Q: The target is a DUF4258 domain-containing protein from Microbacteriaceae.

Target sequence: MRKLAAQNRADYREHDPVRSAAHERALDTIRDGTAQRAIRAGNIPAYLTSVPIAGRPDDIIVWELIHEPEGDRAIILWLGPLDPL

Starting nanobody, numbered sequentially: QVQLVESGGGLVQAGGSLRLSCAASERISSYFSMGWFRQAPGKEREFVAAIIIRADYTDYADSVKGRFTISRDNNKNTISLQMNSLKPEDTAVYYCAALKLKGSLTITDDDWHWGQGTQVTVSS

The predicted pose of the binder on its target:
């Protein structure tokens, strides 16, 4: 998990339990390979996963799939609100 | 409306360097990602380099890794592509592109905004 993603995840864990729980559920789907993903046009090698939050707009997780001889690994690049600040 | 203007293209000898710039009409911090694509005659447009603005994350096509560097300057509202160790196969029209995500994770070609392109020609 990249530094900015880890900072936001930790902030949500401390200050926003509802958002934190939604992100942890979405991260679990990425870990177990069941996450829905949108591949962006133009071949940027990153996936987007929706983070549904009860009563709020969805957040997103931006992540990368790394193909290694031992198997695929997910690297979390960023997580947070879909719309910019 | 998003408007992107490339500059810095030209003719250069193999082994030389060029720096491309892309000026944006909106604050680049409002974009999800920006990048560079190129198209040689008779070929499909191909990915060169991108930055995911929110993640401060850069990625490159394998053919340019170690030679090209994408960077951003929020004060000048630009992104740049430093191209070193240029080869004849780098000859192409280079396009700046930007992606905005407006309330949707479904991305289509219409979500990308493109500049008019700048010619880069590398002679042997």

A: All structures and binding effects discussed here are computed predictions, not measurements.

Q: What comes of changing the binder's serine 33 to threonine and arginine 54 to leucine?

A: The pair is predicted to be damaging. In CDR2, Arg54 lies against the target's Trp78 and Pro84 and hydrogen-bonds to the backbone of Pro81 and Leu82, which a leucine side chain cannot do. Ser33, in CDR1, only grazes target Ile44. The variant has no reliable pose, so its contacts are unknown.

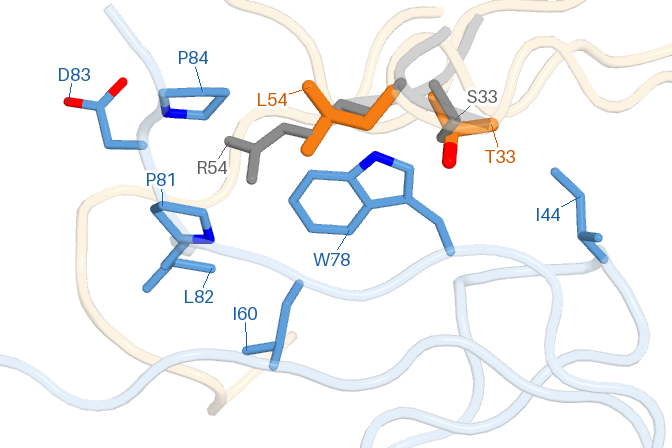
Arginine 54 to leucine and serine 33 to threonine near target Ile44, Trp78 and Leu82, with old side chains gray, new ones orange and target residues blue. Only one of the repeated predictions is pictured each time, with dashes for its possible hydrogen bonds; the discussion ignores those that don't recur across predictions.

Q: And serine 29 to asparagine with arginine 54 to phenylalanine?

A: This too is predicted to be damaging, with no dependable pose. Binder Ser29 has no lasting target contact, so suspicion falls on position 54, where a ring cannot replace arginine's hydrogen bonds.

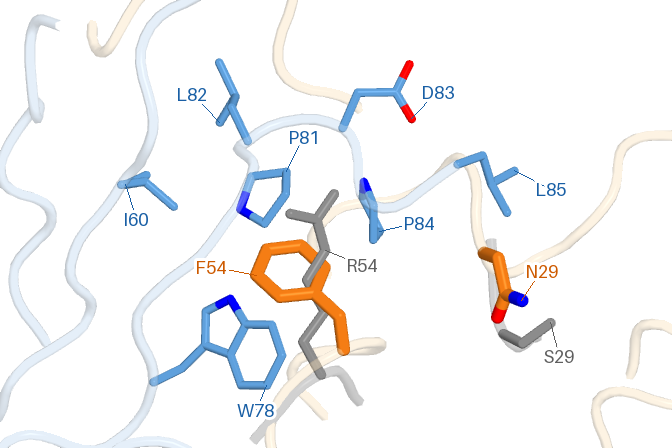
Arginine 54 to phenylalanine and serine 29 to asparagine, with target Trp78, Pro81 and Leu82.

Q: What about phenylalanine 32 to glutamate and glycine 103 to asparagine?

A: The prediction is a damaging change, and the placement becomes uncertain. Phe32, in CDR1, rests on the target's strand residues Leu48 and Val62, a greasy surface that probably suits a charge poorly. Gly103, in CDR3, merely brushes target Leu82 and Asp83.

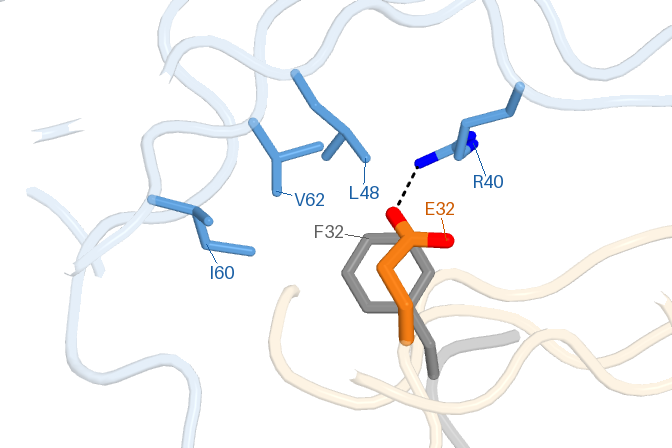
Phenylalanine 32 to glutamate near target Leu48 and Val62.

Q: How do isoleucine 52 to phenylalanine, tyrosine 57 to glutamine and glycine 103 to proline fare?

A: They are predicted to be strongly damaging. In CDR2, Ile52 touches target Ile44, while Tyr57 lies against target Arg2, Glu64 and Leu77 and hydrogen-bonds to Glu64. Added bulk, a lost ring or a stiffer CDR3 could each matter, and no trustworthy pose emerges.

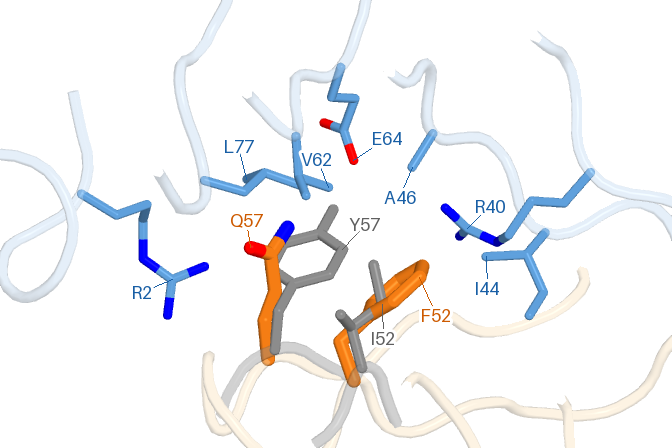
Tyrosine 57 to glutamine and isoleucine 52 to phenylalanine, laid onto the earlier pose near target Ile44, Glu64 and Leu77.

Q: What of tyrosine 57 to arginine, aspartate 111 to asparagine and tryptophan 112 to tyrosine?

A: Together they are predicted to be damaging. Arginine could pair with target Glu64, but no convincing pose shows it. In CDR3, Asp111 has no regular contact and Trp112 only skims target Ala41 and Gly42.

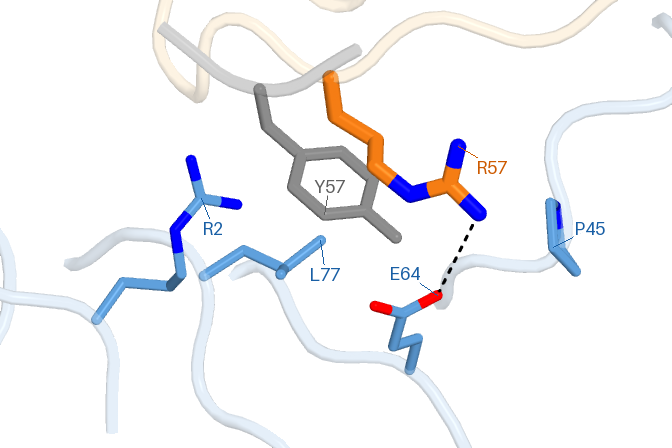
Tyrosine 57 to arginine near target Arg2, Glu64 and Leu77.

Q: And isoleucine 52 to glutamine, alanine 55 to phenylalanine and leucine 105 to serine?

A: This design is predicted to be damaging, and its pose is unresolved. Leu105, in CDR3, covers target Leu48, Ser50 and Ile60, and Ala55, in CDR2, meets target Leu77. Making binder positions 52 and 105 polar plausibly sacrifices hydrophobic contact.

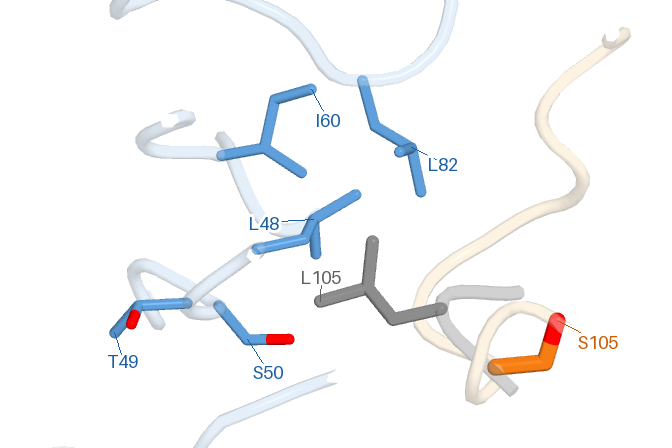
Leucine 105 to serine near target Leu48, Ser50 and Ile60.

Q: What happens with arginine 54 to lysine and aspartate 109 to glutamate?

A: Although both keep their charge, the predicted effect is damaging, with no settled pose. Binder Asp109 makes no steady contact, so the target's Pro81 and Leu82 backbone may need arginine's branched hydrogen-bonding group.

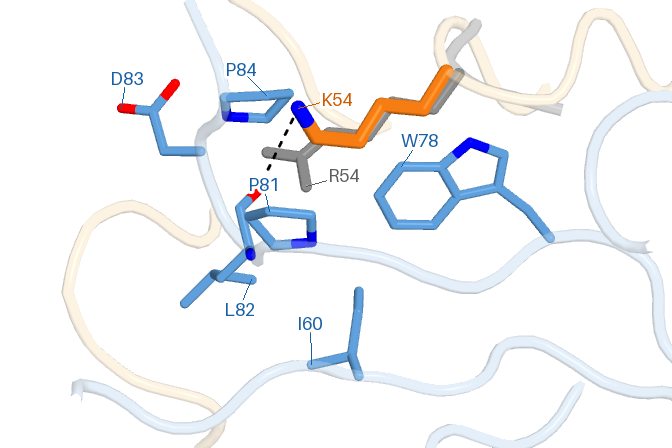
Arginine 54 to lysine near target Trp78, Pro81 and Leu82.

Q: How about isoleucine 52 to leucine with alanine 55 to phenylalanine?

A: These are predicted to be damaging. They alter the shape against target Ile44 and add bulk beside target Leu77. Crowding is possible, but the pose is too uncertain to say.

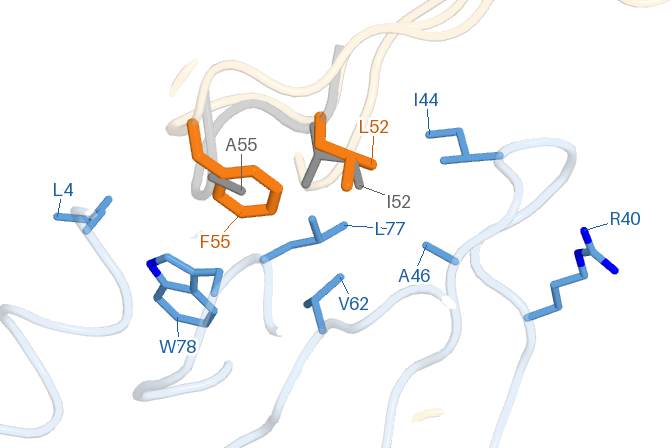
Isoleucine 52 to leucine and alanine 55 to phenylalanine near target Ile44 and Leu77.

Q: What does tyrosine 57 to lysine do alone?

A: It is predicted to be damaging, so the starting sequence remains the baseline. The ring against target Arg2, Glu64 and Leu77 is gone, and no reliable pose shows lysine compensating.

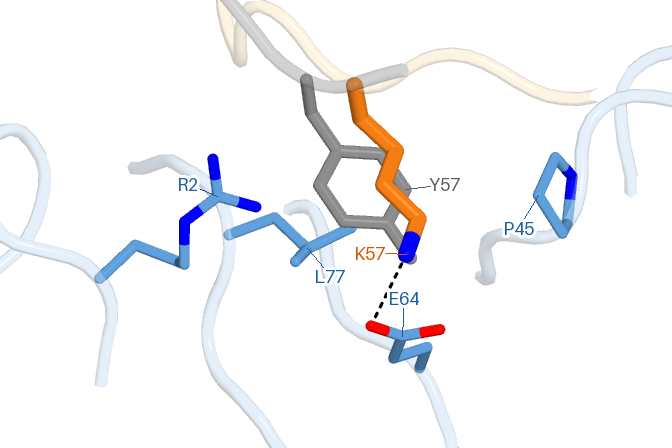
Tyrosine 57 to lysine near target Arg2, Glu64 and Leu77.

Q: And alanine 50 to aspartate, tyrosine 57 to lysine and aspartate 59 to tyrosine together?

A: This CDR2 combination is predicted to be strongly advantageous and becomes the baseline. Where Ala50 touched target Ile44, Asp50 forms a salt bridge with target Arg40. Lys57 pairs with target Glu64 and still meets Leu77. Asp59 touched only target Pro45, whereas Tyr59 also reaches Ala46 and hydrogen-bonds to Glu64. Binder Ile52 shifts onto Arg40 as well.

Lysine evidently depends on one or both of its companions. Removing an acid near Glu64 may help, but no substitution can take sole credit.

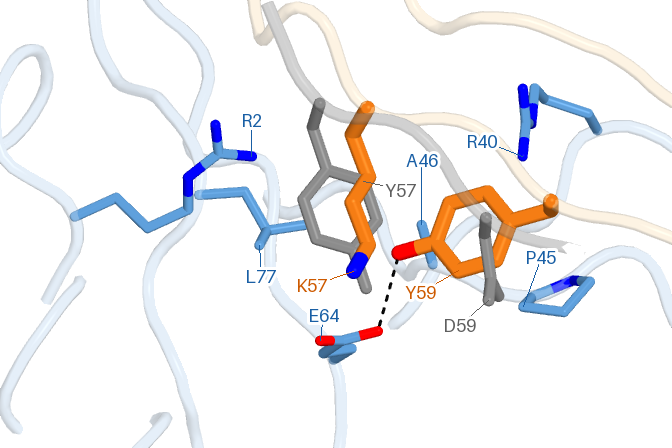
Tyrosine 57 to lysine and aspartate 59 to tyrosine near target Pro45, Ala46, Glu64 and Leu77.

Q: What follows from isoleucine 52 to glycine and isoleucine 107 to tryptophan?

A: A strongly damaging result is predicted, with no credible pose. Both isoleucines, from CDR2 and CDR3, lie against target Arg40. Deleting one side chain and enlarging the other probably spoils the fit around it.

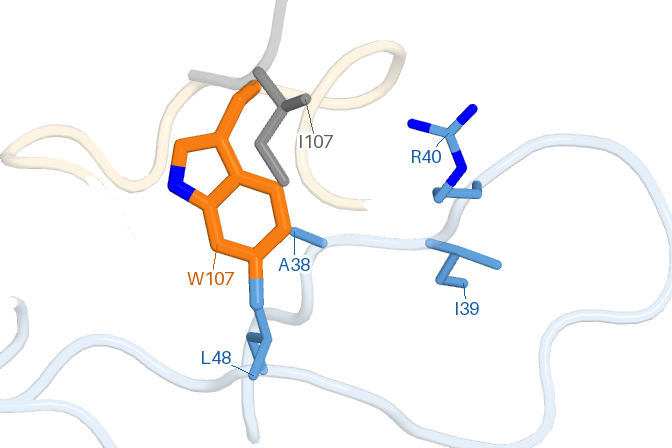
Isoleucine 107 to tryptophan near target Ala38, Arg40 and Leu48.

Q: What about phenylalanine 32 to tryptophan?

A: That is predicted to be strongly damaging. In the baseline, binder Phe32 touches target Arg40, Leu48, Ile60 and Val62, but tryptophan keeps only Ile60 and Val62. Contacts rearrange elsewhere too, suggesting the larger ring does not fit.

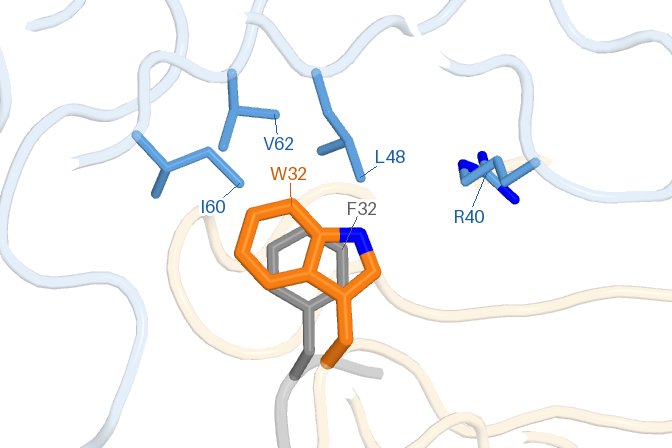
Phenylalanine 32 to tryptophan among target Arg40, Leu48, Ile60 and Val62.

Q: And leucine 101 to tyrosine?

A: The substitution is predicted to be damaging. This CDR3 residue leaves target Leu82 for Ala38, Leu48 and Ile60, while binder Phe32 loses target Arg40. The ring may intrude on a patch its neighbours already fill.

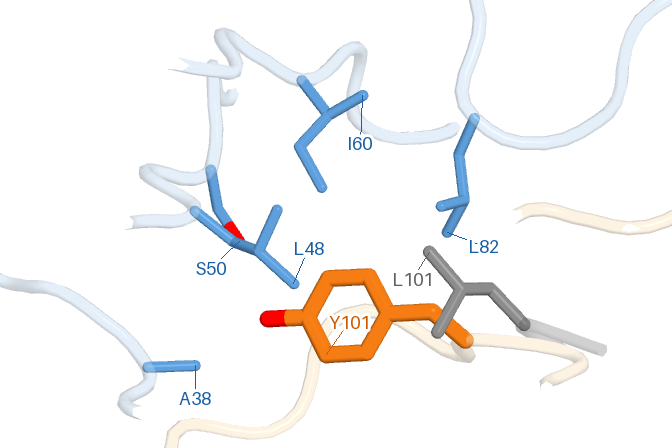
Leucine 101 to tyrosine near target Ala38, Leu48, Ile60 and Leu82.

Q: How does tryptophan 112 to tyrosine fare alone?

A: It is predicted to be advantageous and joins the baseline. Binder Trp112 touches target Arg40 and hydrogen-bonds to its backbone, and Tyr112 moves both interactions to Ala41. Framework residues Phe37 and Phe47 gain contact with target Ala41 and Gly42, respectively, so the smaller ring may let this target loop settle closer.

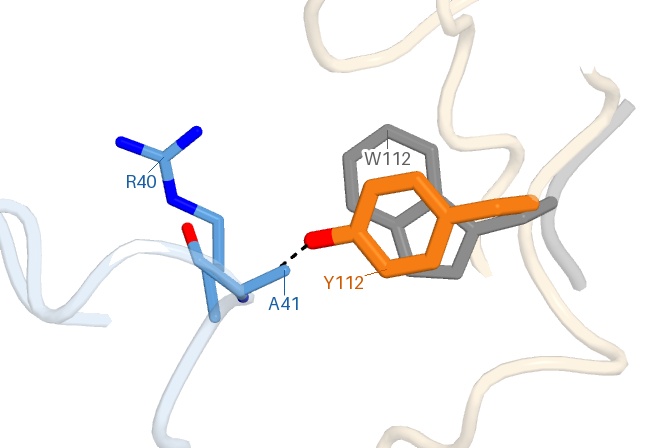
Tryptophan 112 to tyrosine beside target Arg40 and Ala41.

Q: What about serine 30 to glycine with glycine 103 to arginine?

A: The two are predicted to be strongly damaging. Binder position 30 goes from no steady contact to grazing target Pro84, and position 103 still only brushes target Leu82. Binder Ser33 loses a hydrogen bond to target Arg40, but the contacts do not explain so large a drop.

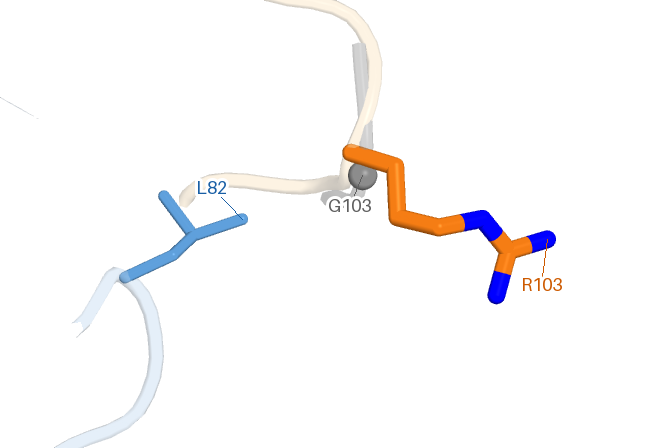
Glycine 103 to arginine near target Leu82.

Q: And phenylalanine 32 to leucine?

A: This is predicted to be strongly damaging. Leucine keeps target Leu48 but loses Arg40 and Val62. Taken with the tryptophan result, this suggests the site needs phenylalanine's size and shape as well as its hydrophobicity.

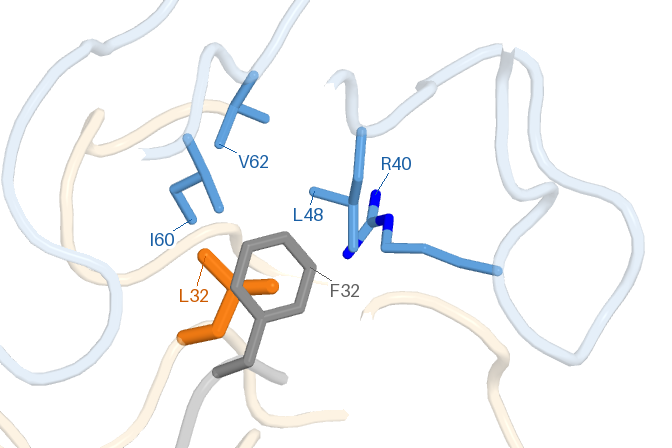
Phenylalanine 32 to leucine among target Arg40, Leu48 and Val62.

Q: What do lysine 100 to arginine and serine 104 to tyrosine do?

A: Their predicted effect is strongly damaging. Neither CDR3 position holds a target contact before or after, so the cause is unclear, though a change in loop shape is possible.

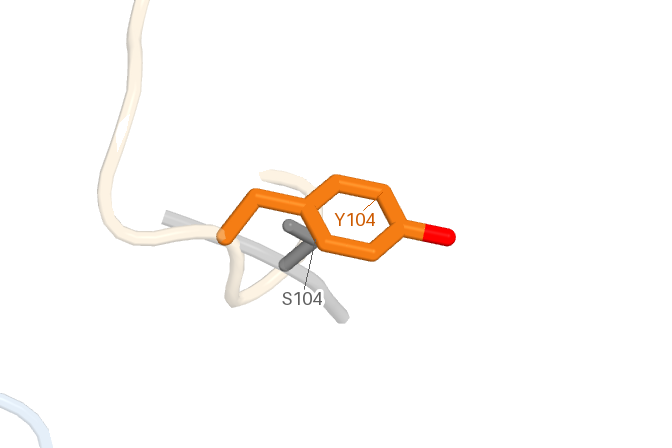
Serine 104 to tyrosine, with no target residue close enough to draw.

Q: And tyrosine 31 to phenylalanine with glycine 103 to arginine?

A: This pair is predicted to be advantageous, and both enter the baseline. Binder position 31 has no lasting contact either way, and Arg103 only grazes target Leu82, so contacts do not explain the gain. The same arginine accompanied Gly30 in a strongly damaging design, which suggests its partner matters.

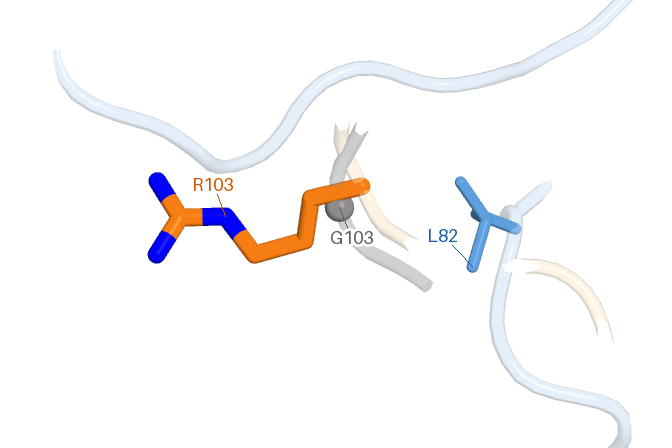
Glycine 103 to arginine beside target Leu82.

Q: What about tyrosine 59 to leucine and leucine 105 to alanine?

A: They are predicted to be strongly damaging. Binder position 59 trades target Ile44, Ala46 and the Glu64 hydrogen bond for Pro45 alone. Ala105 abandons target Leu48, Ser50 and Ile60 and only skims Arg37 to Ile39. Binder Lys57 also ends up near the like-charged target Arg2. Either substitution could be responsible.

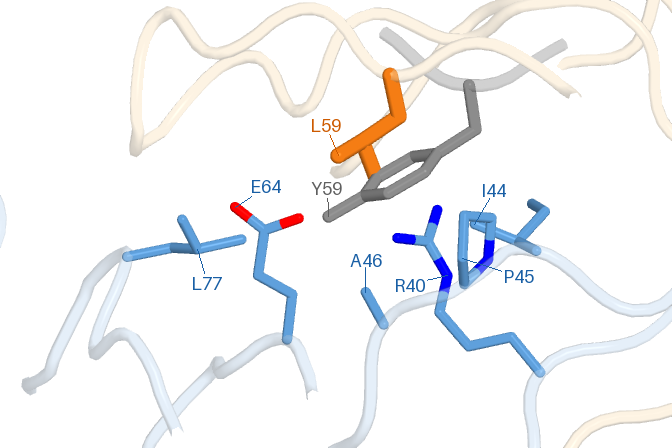
Tyrosine 59 to leucine near target Ile44, Pro45, Ala46 and Glu64.

Q: Which design is best overall?

A: The baseline carrying Phe31, Asp50, Lys57, Tyr59, Arg103 and Tyr112 is predicted to be strongly advantageous over the start, with a confidently modelled interface.

Final sequence: QVQLVESGGGLVQAGGSLRLSCAASERISSFFSMGWFRQAPGKEREFVADIIIRADKTYYADSVKGRFTISRDNNKNTISLQMNSLKPEDTAVYYCAALKLKRSLTITDDDYHWGQGTQVTVSS

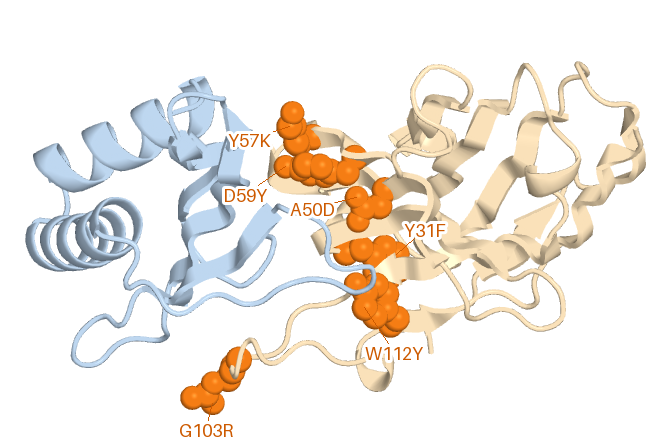
The final complex, with the target pale blue, the binder pale orange and side chains that differ from the start as orange spheres.

Q: What does this target want from a binder?

A: The predictions favor complementary charges: binder Asp50 for target Arg40, and binder Lys57 with hydrogen-bonding Tyr59 for target Glu64, introduced as a set. Arg40 is also surrounded by the binder's nonpolar Phe32, Ile52, Leu99 and Ile107.

The target's hydrophobic patch around Leu48, Ile60 and Val62 favors phenylalanine at binder position 32 and leucines at 101 and 105. Tyrosine at 112 suits the loop at target Ala41. Arginine at 54 appears worth keeping for target Trp78 and the Pro81 and Leu82 backbone, though it is never replaced alone.

The predictions argue against resizing binder Phe32, enlarging Leu101, introducing Lys57 by itself and, less certainly, shrinking Leu105 or altering Ile52. They also warn against assuming that loop residues without target contacts are free to change.